The binder covers a patch of a cupin domain-containing protein from Pseudomonadota that consists of a β-strand, neighboring loops and a few helical residues. The binder is a nanobody: its CDR2 pairs with the strand, backbone to backbone, while its CDR3 rests mainly on a loop. All structures and binding effects here are computed, not measured.

Target sequence: MEHKTFYQSLMERQAESRQYKGKLLLKKKDIQWHVSPQGKNAAVVDTTSGLSAKTFGMVLTEIPAGAQSGLHKHTFEAVAYVLEGEGYDLIGDERIDWEAGDFFYMPPNVNHRHVNKDPAKPARLLQVEAWPLMIYLGISELVQQEGAGKAPIAK

Starting nanobody: QVKLEESGGGLVQAGGSLRLSCAASERASDDDNIAWFRQAPGAEREFVAVIEWKMNTLYYADSVKGRFTISRDNAKVTVYLQMNNLKREDTAVYFCAVARVGYLATKLEDFKYWGQGTQVTVSS

Structure prediction before any mutation:
């Protein structure tokens, strides 16, 4: 076997990093929803969907009418785009009210929870999260503090 | 196919601490949830804590939150349950179990592989 220089090895490693063998498209009919203490979610960009990225994942979240997601924190930061409905997030000690078309940020290691304000209609979020990067770095952790449930009686 | 062995149970005074271990015969996969359940005499088996392997997601039953900590040793395929500030109502047989589902699992029916259990007795 011919000996490789450092630079030859580096170039080969860069070429290998560009190899992708997953799907380029996930059809909406193939989206897999599940319910857990975290809430009602579908991981749409993740190894489990076959449409995966190396540094970020994407999750669709549905918060049923009159419901709230679980309360949790995690090492990976997240950004949400509100696809449908209106509600609020509890992020640490802050309350952030949102509606369709809004963006909001969930910092690393800060407890957060999504709350649907509408007793009759669901809310839907698209979230982009850095769990693949944190898993690669060996520092992924998520603490589920409370399960999903009914939203508080509010205004 | 997964063989689970619990250890670390015993007799402890109320307010004391105990650490349970669950050794698995196979390396955990990304789909694994490894959990502790417990069963008191005359009661149904109830969820205590779970670790979801891929993201290292931790979740606890309300009755143990703040007192119990689940953790893992990736190198040894071992999951631990550190139990602090033990109360008489924590007396039970504690079971380690594995669920191979793609979500955070807490329901009994999701767990297909079980250890034989270890007795924890909390005296007043």
């Amino acid at each position: 076997m011919e000996h490789k220089t450092f630079y030859q090895s580096l170039m080969e490693r860069q070429a290998e990093s560009r190899q992708y063998k997953g799907k380029l498209l996930l059809k909406k009919k193939d989206i897999q929803w599940h319910v857990s203490p975290q809430g009602k979610n579908a991981a749409v960009v993740d190894t489990t969907s076959g449409l995966s990225a190396k540094t970020f994942g994407m999750v669709l979240t549905e918060i049923p009418a009159g419901a709230q997601s679980g309360l949790h924190k995690h090492t990976f930061e997240a950004v949400a785009y509100v696809l449908e409905g209106e509600g609020y997030d509890l992020i640490g000690d802050e309350r952030i009210d949102w509606e369709a078309g809004d963006f909001f940020y969930m910092p690393p290691n800060v407890n957060h929870r999504h709350v649907n304000k509408d007793p009759a209609k669901p809310a839907r979020l698209l979230q982009v999260e850095a769990w693949p990067l944190m898993i690669y770095l060996g520092i992924s952790e998520l603490v589920q503090q409370e399960g999903a449930g009914k939203a508080p009686i509010a205004k | 196919q997964v063989k689970l062995e619990e250890s670390g149970g015993g007799l402890v005074q109320a307010g004391g601490s105990l650490r349970l271990s669950c050794a698995a015969s196979e390396r955990a996969s990304d789909d694994d949830n490894i959990a502790w359940f417990r069963q008191a005499p005359g009661a149904e088996r109830e969820f205590v804590a779970v670790i979801e392997w891929k993201m290292n997601t931790l979740y606890y039953a309300d009755s143990v939150k703040g007192r119990f900590t689940i953790s893992r040793d990736n190198a040894k395929v071992t999951v631990y349950l550190q139990m602090n500030n033990l109360k008489r109502e924590d007396t039970a047989v504690y079971f380690c179990a594995v669920a191979r589902v793609g979500y955070l699992a807490t329901k009994l029916e999701d767990f297909k592989y079980w250890g034989q259990g270890t007795q924890v007795t909390v005296s007043s």

Numbering is sequential along each chain, with no antibody scheme. Each step makes one replacement in the parent, the best nanobody so far, and is judged against it.

Problem 1. Is this binder improved by T106G?

Solution. It appears not; predicted binding worsens sharply. In the parent, CDR3 residue T106 rests against target P37. Glycine has no side chain to cover that proline ring and also loosens the backbone, which may be why the variant cannot be placed reliably on the target.

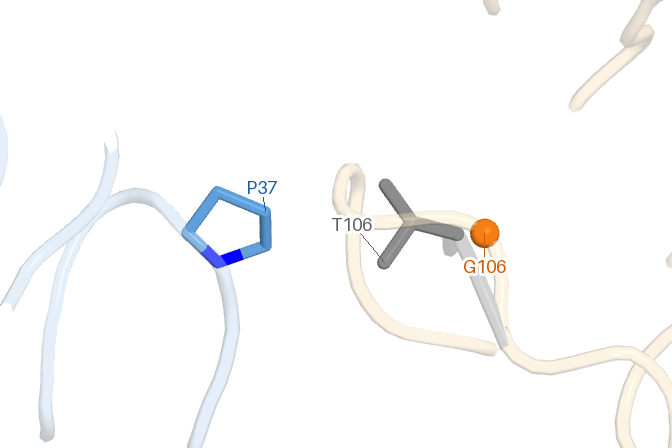
T106G overlaid on the parent's pose near target P37, with old side chains gray, new ones orange and target residues blue in the close-ups. These views use one predicted model apiece and draw its polar contacts as dashes; a bond that most other predictions lack is treated as absent in the text.

Problem 2. What is the net effect of L58V on binding?

Solution. A large predicted loss. L58, in CDR2, forms backbone hydrogen bonds with target L142 and Q144. Valine has the same backbone groups, yet no dependable complex emerges. Its shorter, β-branched side chain may support the pairing poorly.

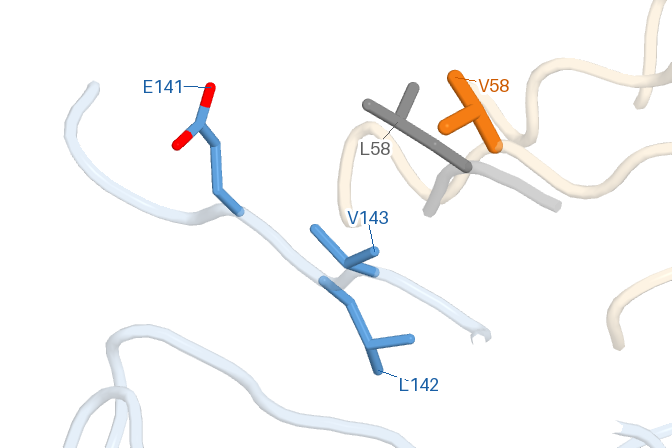
L58V beside target E141, L142 and V143.

Problem 3. True or false: compared with the parent, L58S changes binding very little.

Solution. False; computed binding deteriorates badly. Small, polar serine removes most of the hydrocarbon beside the bonds to target L142 and Q144, and the binding mode becomes uncertain. Leucine may help by shielding those bonds from water.

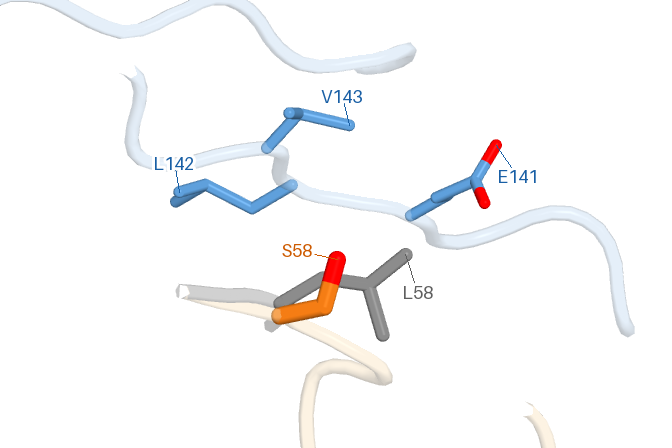
L58S overlaid on the parent's pose, with target E141, L142 and V143.

Problem 4. Is binding worse or better with N56A?

Solution. Much worse, by prediction. The backbone of CDR2 residue N56 bonds to that of target L142, whereas the alanine variant has no well-defined fit. The lost amide side chain may help shape this part of CDR2.

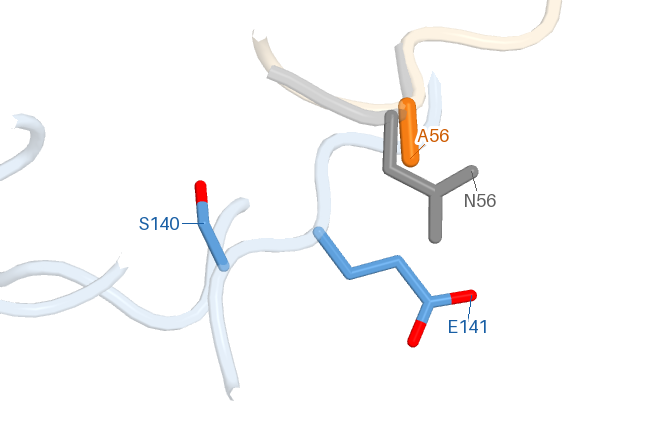
N56A near target S140 and E141.

Problem 5. Does N56H improve the binder?

Solution. It appears so; predicted binding improves, and N56H is carried forward. Histidine keeps the same backbone bond to target L142, so the contacts do not explain the gain. Unlike alanine, both histidine and asparagine offer a flat, polar group, which may suit the neighboring target residues S140 and E141.

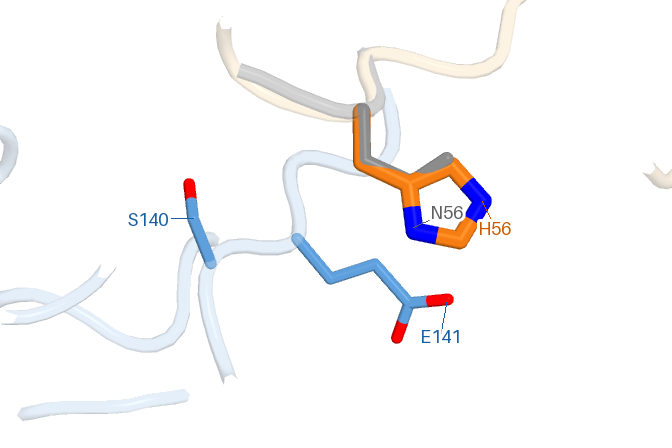
N56H near target S140 and E141.

Problem 6. What happens to binding when the parent takes on Y59S?

Solution. It is predicted to fall steeply. The ring of CDR2 residue Y59 lies against target P37 and Q144, bridging loop and strand. Serine keeps a hydroxyl but is probably too short to span them, and the model finds no convincing complex.

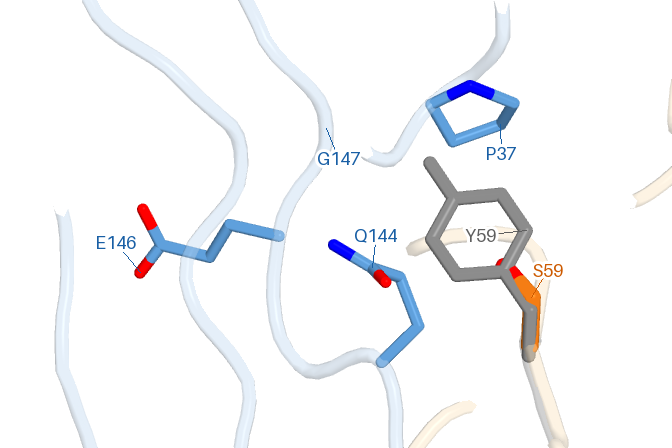
Y59S overlaid on the parent's pose, with target P37, Q144, E146 and G147.

Problem 7. True or false: Y59H makes little difference to binding.

Solution. False; modelled binding is far weaker. Tyrosine's contacts with target P37 and Q144 give way to an uncertain placement. Histidine is aromatic too, but its smaller, more polar ring may cover the proline less well.

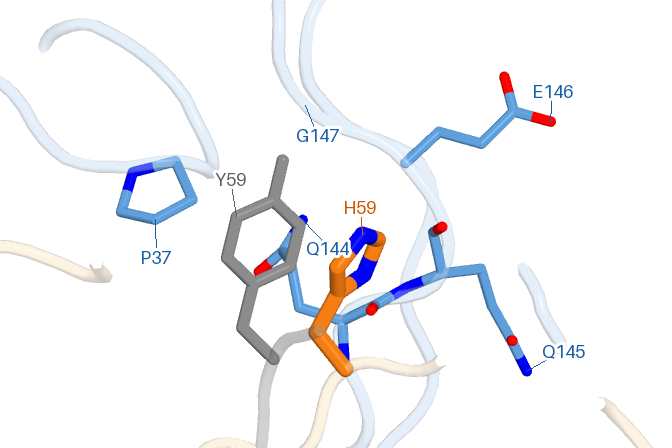
Y59H among target P37 and Q144 through G147.

Problem 8. Does L58W make binding worse or better?

Solution. Far worse, in the model. Where leucine pairs with target L142 and Q144, tryptophan yields no trustworthy arrangement. It is hydrophobic, but its rigid double ring may be too bulky beside the strand.

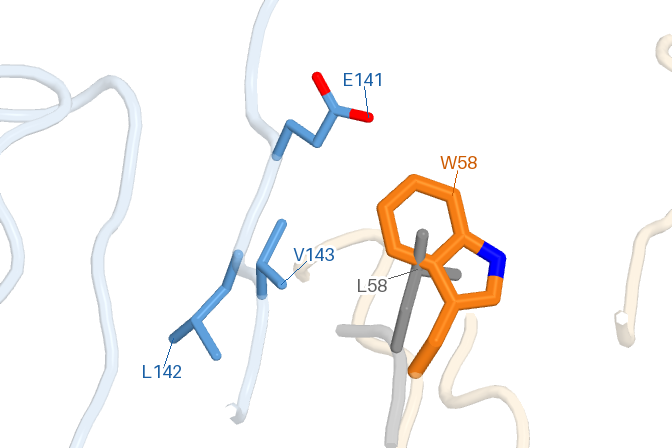
L58W beside target E141, L142 and V143.

Problem 9. Is the binder improved by L58V now that it carries H56?

Solution. It appears not; predicted binding again drops sharply. The parent's backbone bonds to target L142 and Q144 give way to an unresolved interface, so H56 does not make up for the shorter side chain.

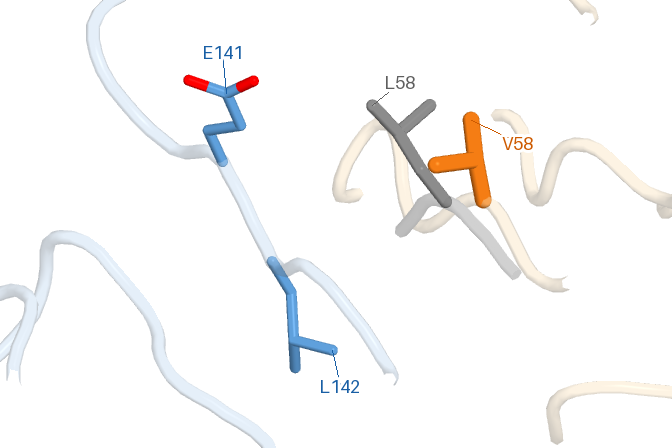
L58V in the H56 parent, beside target E141 and L142.

Problem 10. What is the net effect of L58I?

Solution. A large loss in computed binding. Isoleucine keeps the backbone bond to target Q144 but loses the one to L142, which now pairs with binder M55. Binder Y59 also gains contact with target G147. Since leucine and isoleucine are isomers, shape is the likely cause: branching next to the backbone may distort the strand pairing.

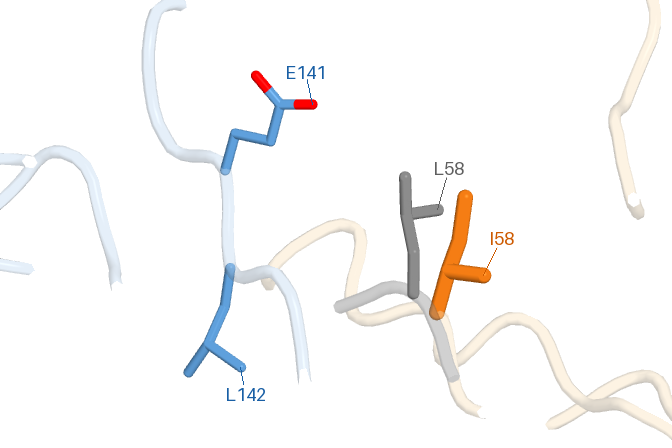
L58I beside target E141 and L142.

Problem 11. True or false: M55I leaves binding much as it is.

Solution. False; predicted binding improves, and M55I joins N56H in the parent. Like methionine, isoleucine at this CDR2 position touches target F76 and W131 and bonds through its backbone to S140 and E141. It adds contact with target L142, while binder H56 settles against target E141. The compact, less flexible side chain probably fits this hydrophobic patch more snugly.

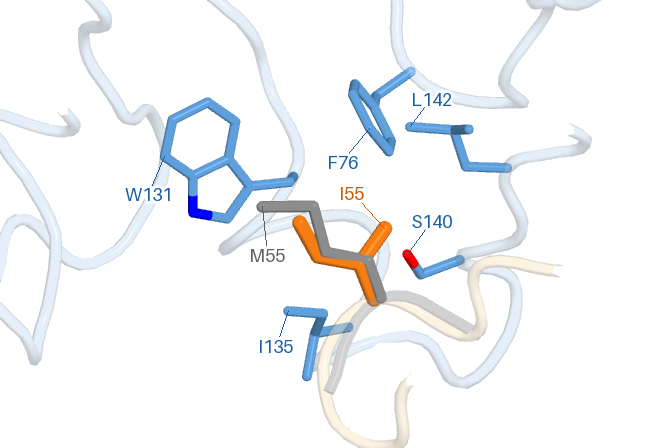
M55I among target F76, W131, I135, S140 and L142.

Problem 12. Is binding worse or better with L58K?

Solution. Much worse, as computed. Both backbone bonds, to target L142 and Q144, survive, but binder H56 loses its contact with target E141. Lysine gains no salt bridge to that glutamate. These modest changes do not fully explain so large a loss.

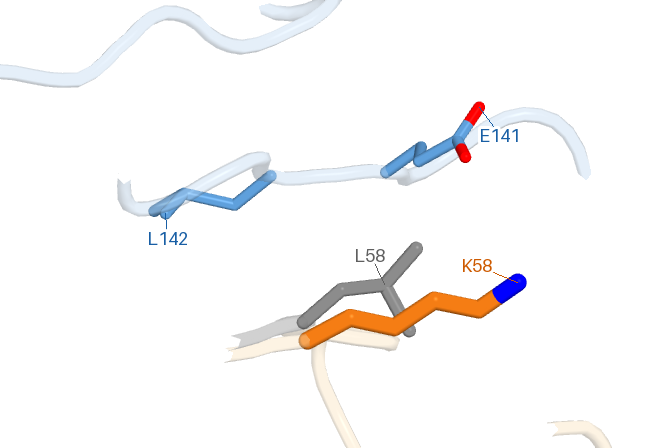
L58K beside target E141 and L142.

Problem 13. Does K54L improve the binder?

Solution. It appears not; expected binding is far poorer. K54, in CDR2, forms a salt bridge with target D46, hydrogen bonds to T47 and leans on I135. Leucine retains only the I135 contact, and binder I55 loses touch with target W131. Leucine seems to substitute for lysine's hydrocarbon stem but not its charged tip.

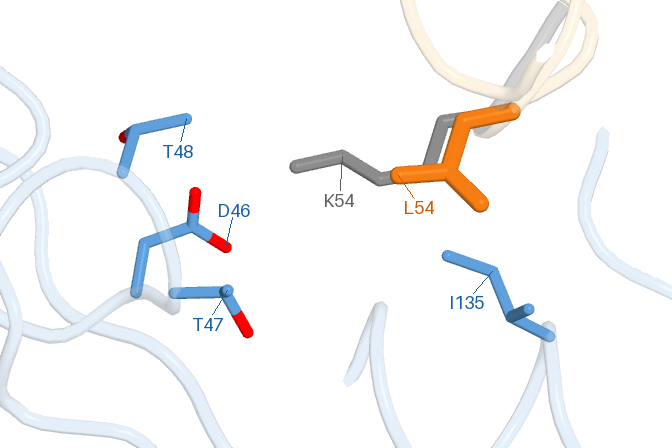
K54L among target D46, T47, T48 and I135.

Problem 14. What is the net effect of altering the parent with Y59W?

Solution. A heavy predicted loss. Tryptophan still meets target P37 and Q144 and also reaches E146, but binder L104, in CDR3, loses its contact with target Q144. The larger ring may gain its extra surface by displacing a neighbor.

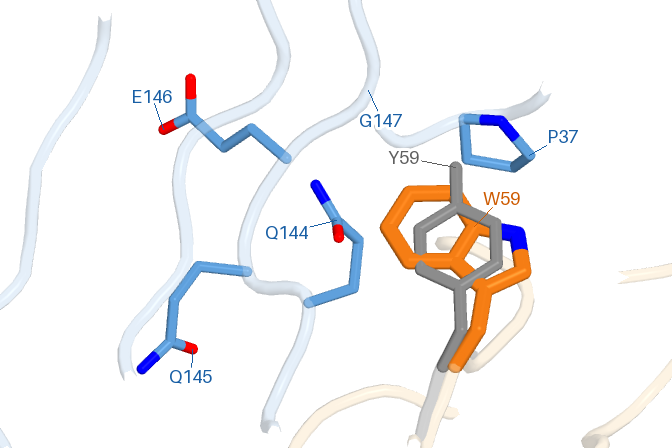
Y59W among target P37 and Q144 through G147.

Problem 15. True or false: G102S changes binding very little.

Solution. True, by prediction, so the parent keeps glycine. G102, in CDR3, only grazes target T48, while serine rests against it and hydrogen bonds to target H34. The cost of stripping water from these polar groups may cancel the benefit of the new contacts.

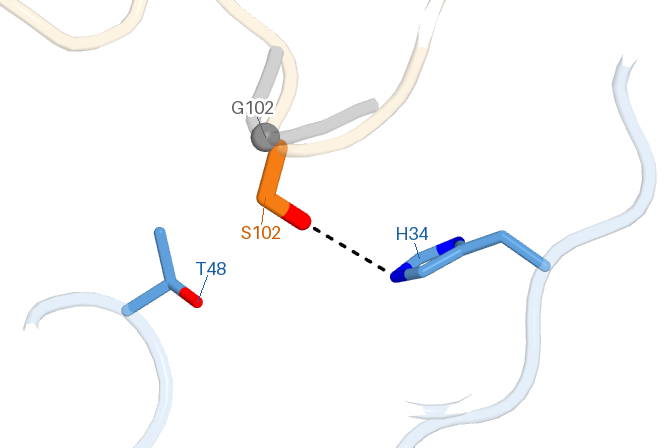
G102S near target H34 and T48.

Problem 16. Is binding worse or better with Y59Q?

Solution. It is predicted to be far worse. Flexible, polar glutamine replaces the ring that lies on target P37 and Q144, and no reliable bound structure results. An amide probably cannot supply the broad, flat surface that tyrosine does.

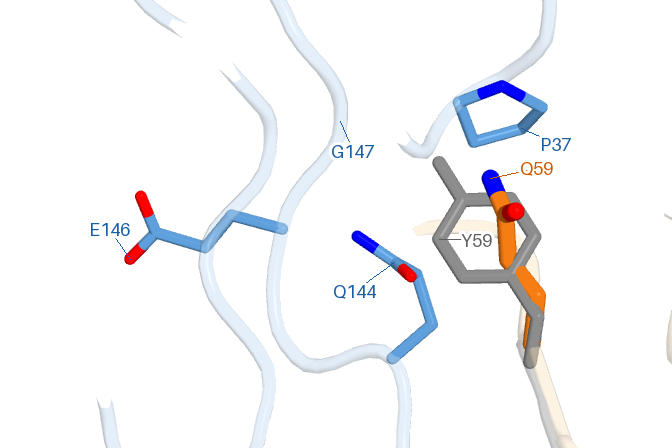
Y59Q overlaid on the parent's pose, with target P37, Q144, E146 and G147.

The best design overall carries N56H and M55I. Its interface is modelled with confidence, and it is predicted to bind far better than the starting nanobody.

Final nanobody: QVKLEESGGGLVQAGGSLRLSCAASERASDDDNIAWFRQAPGAEREFVAVIEWKIHTLYYADSVKGRFTISRDNAKVTVYLQMNNLKREDTAVYFCAVARVGYLATKLEDFKYWGQGTQVTVSS

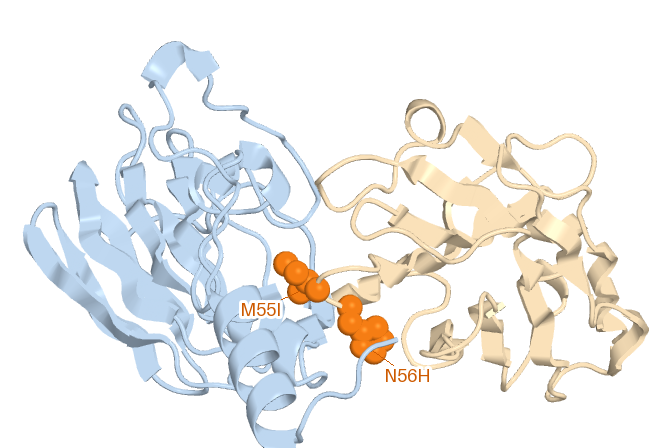
The whole final complex, with the target pale blue, the binder pale orange and the M55I and N56H side chains as orange spheres.

Against this target, the predictions favor a CDR2 whose backbone, at positions 55, 56 and 58, pairs with target E141, L142 and Q144. Side chains matter even where the bonds are made by backbone. Binder position 55 does best with a compact hydrophobic residue, isoleucine, against target F76, W131 and L142. Position 56 favors histidine over asparagine, and either far above alanine. Position 58 favors leucine over every smaller, larger, β-branched or charged alternative tried.

On either side, the predictions favor lysine at binder position 54, facing target D46, and tyrosine at 59, spanning target P37 and Q144. In CDR3, T106 is worth keeping against target P37, while serine at 102 adds contacts without a predicted benefit. Binder T57, K65, Y103 and L104 also touch the target, but their preferences are untested. The changes to avoid are trading the charge at 54 for leucine, shrinking, enlarging or removing the ring at 59, stripping back the side chains at 56 or 106, and treating leucine's close relatives as interchangeable with it at 58.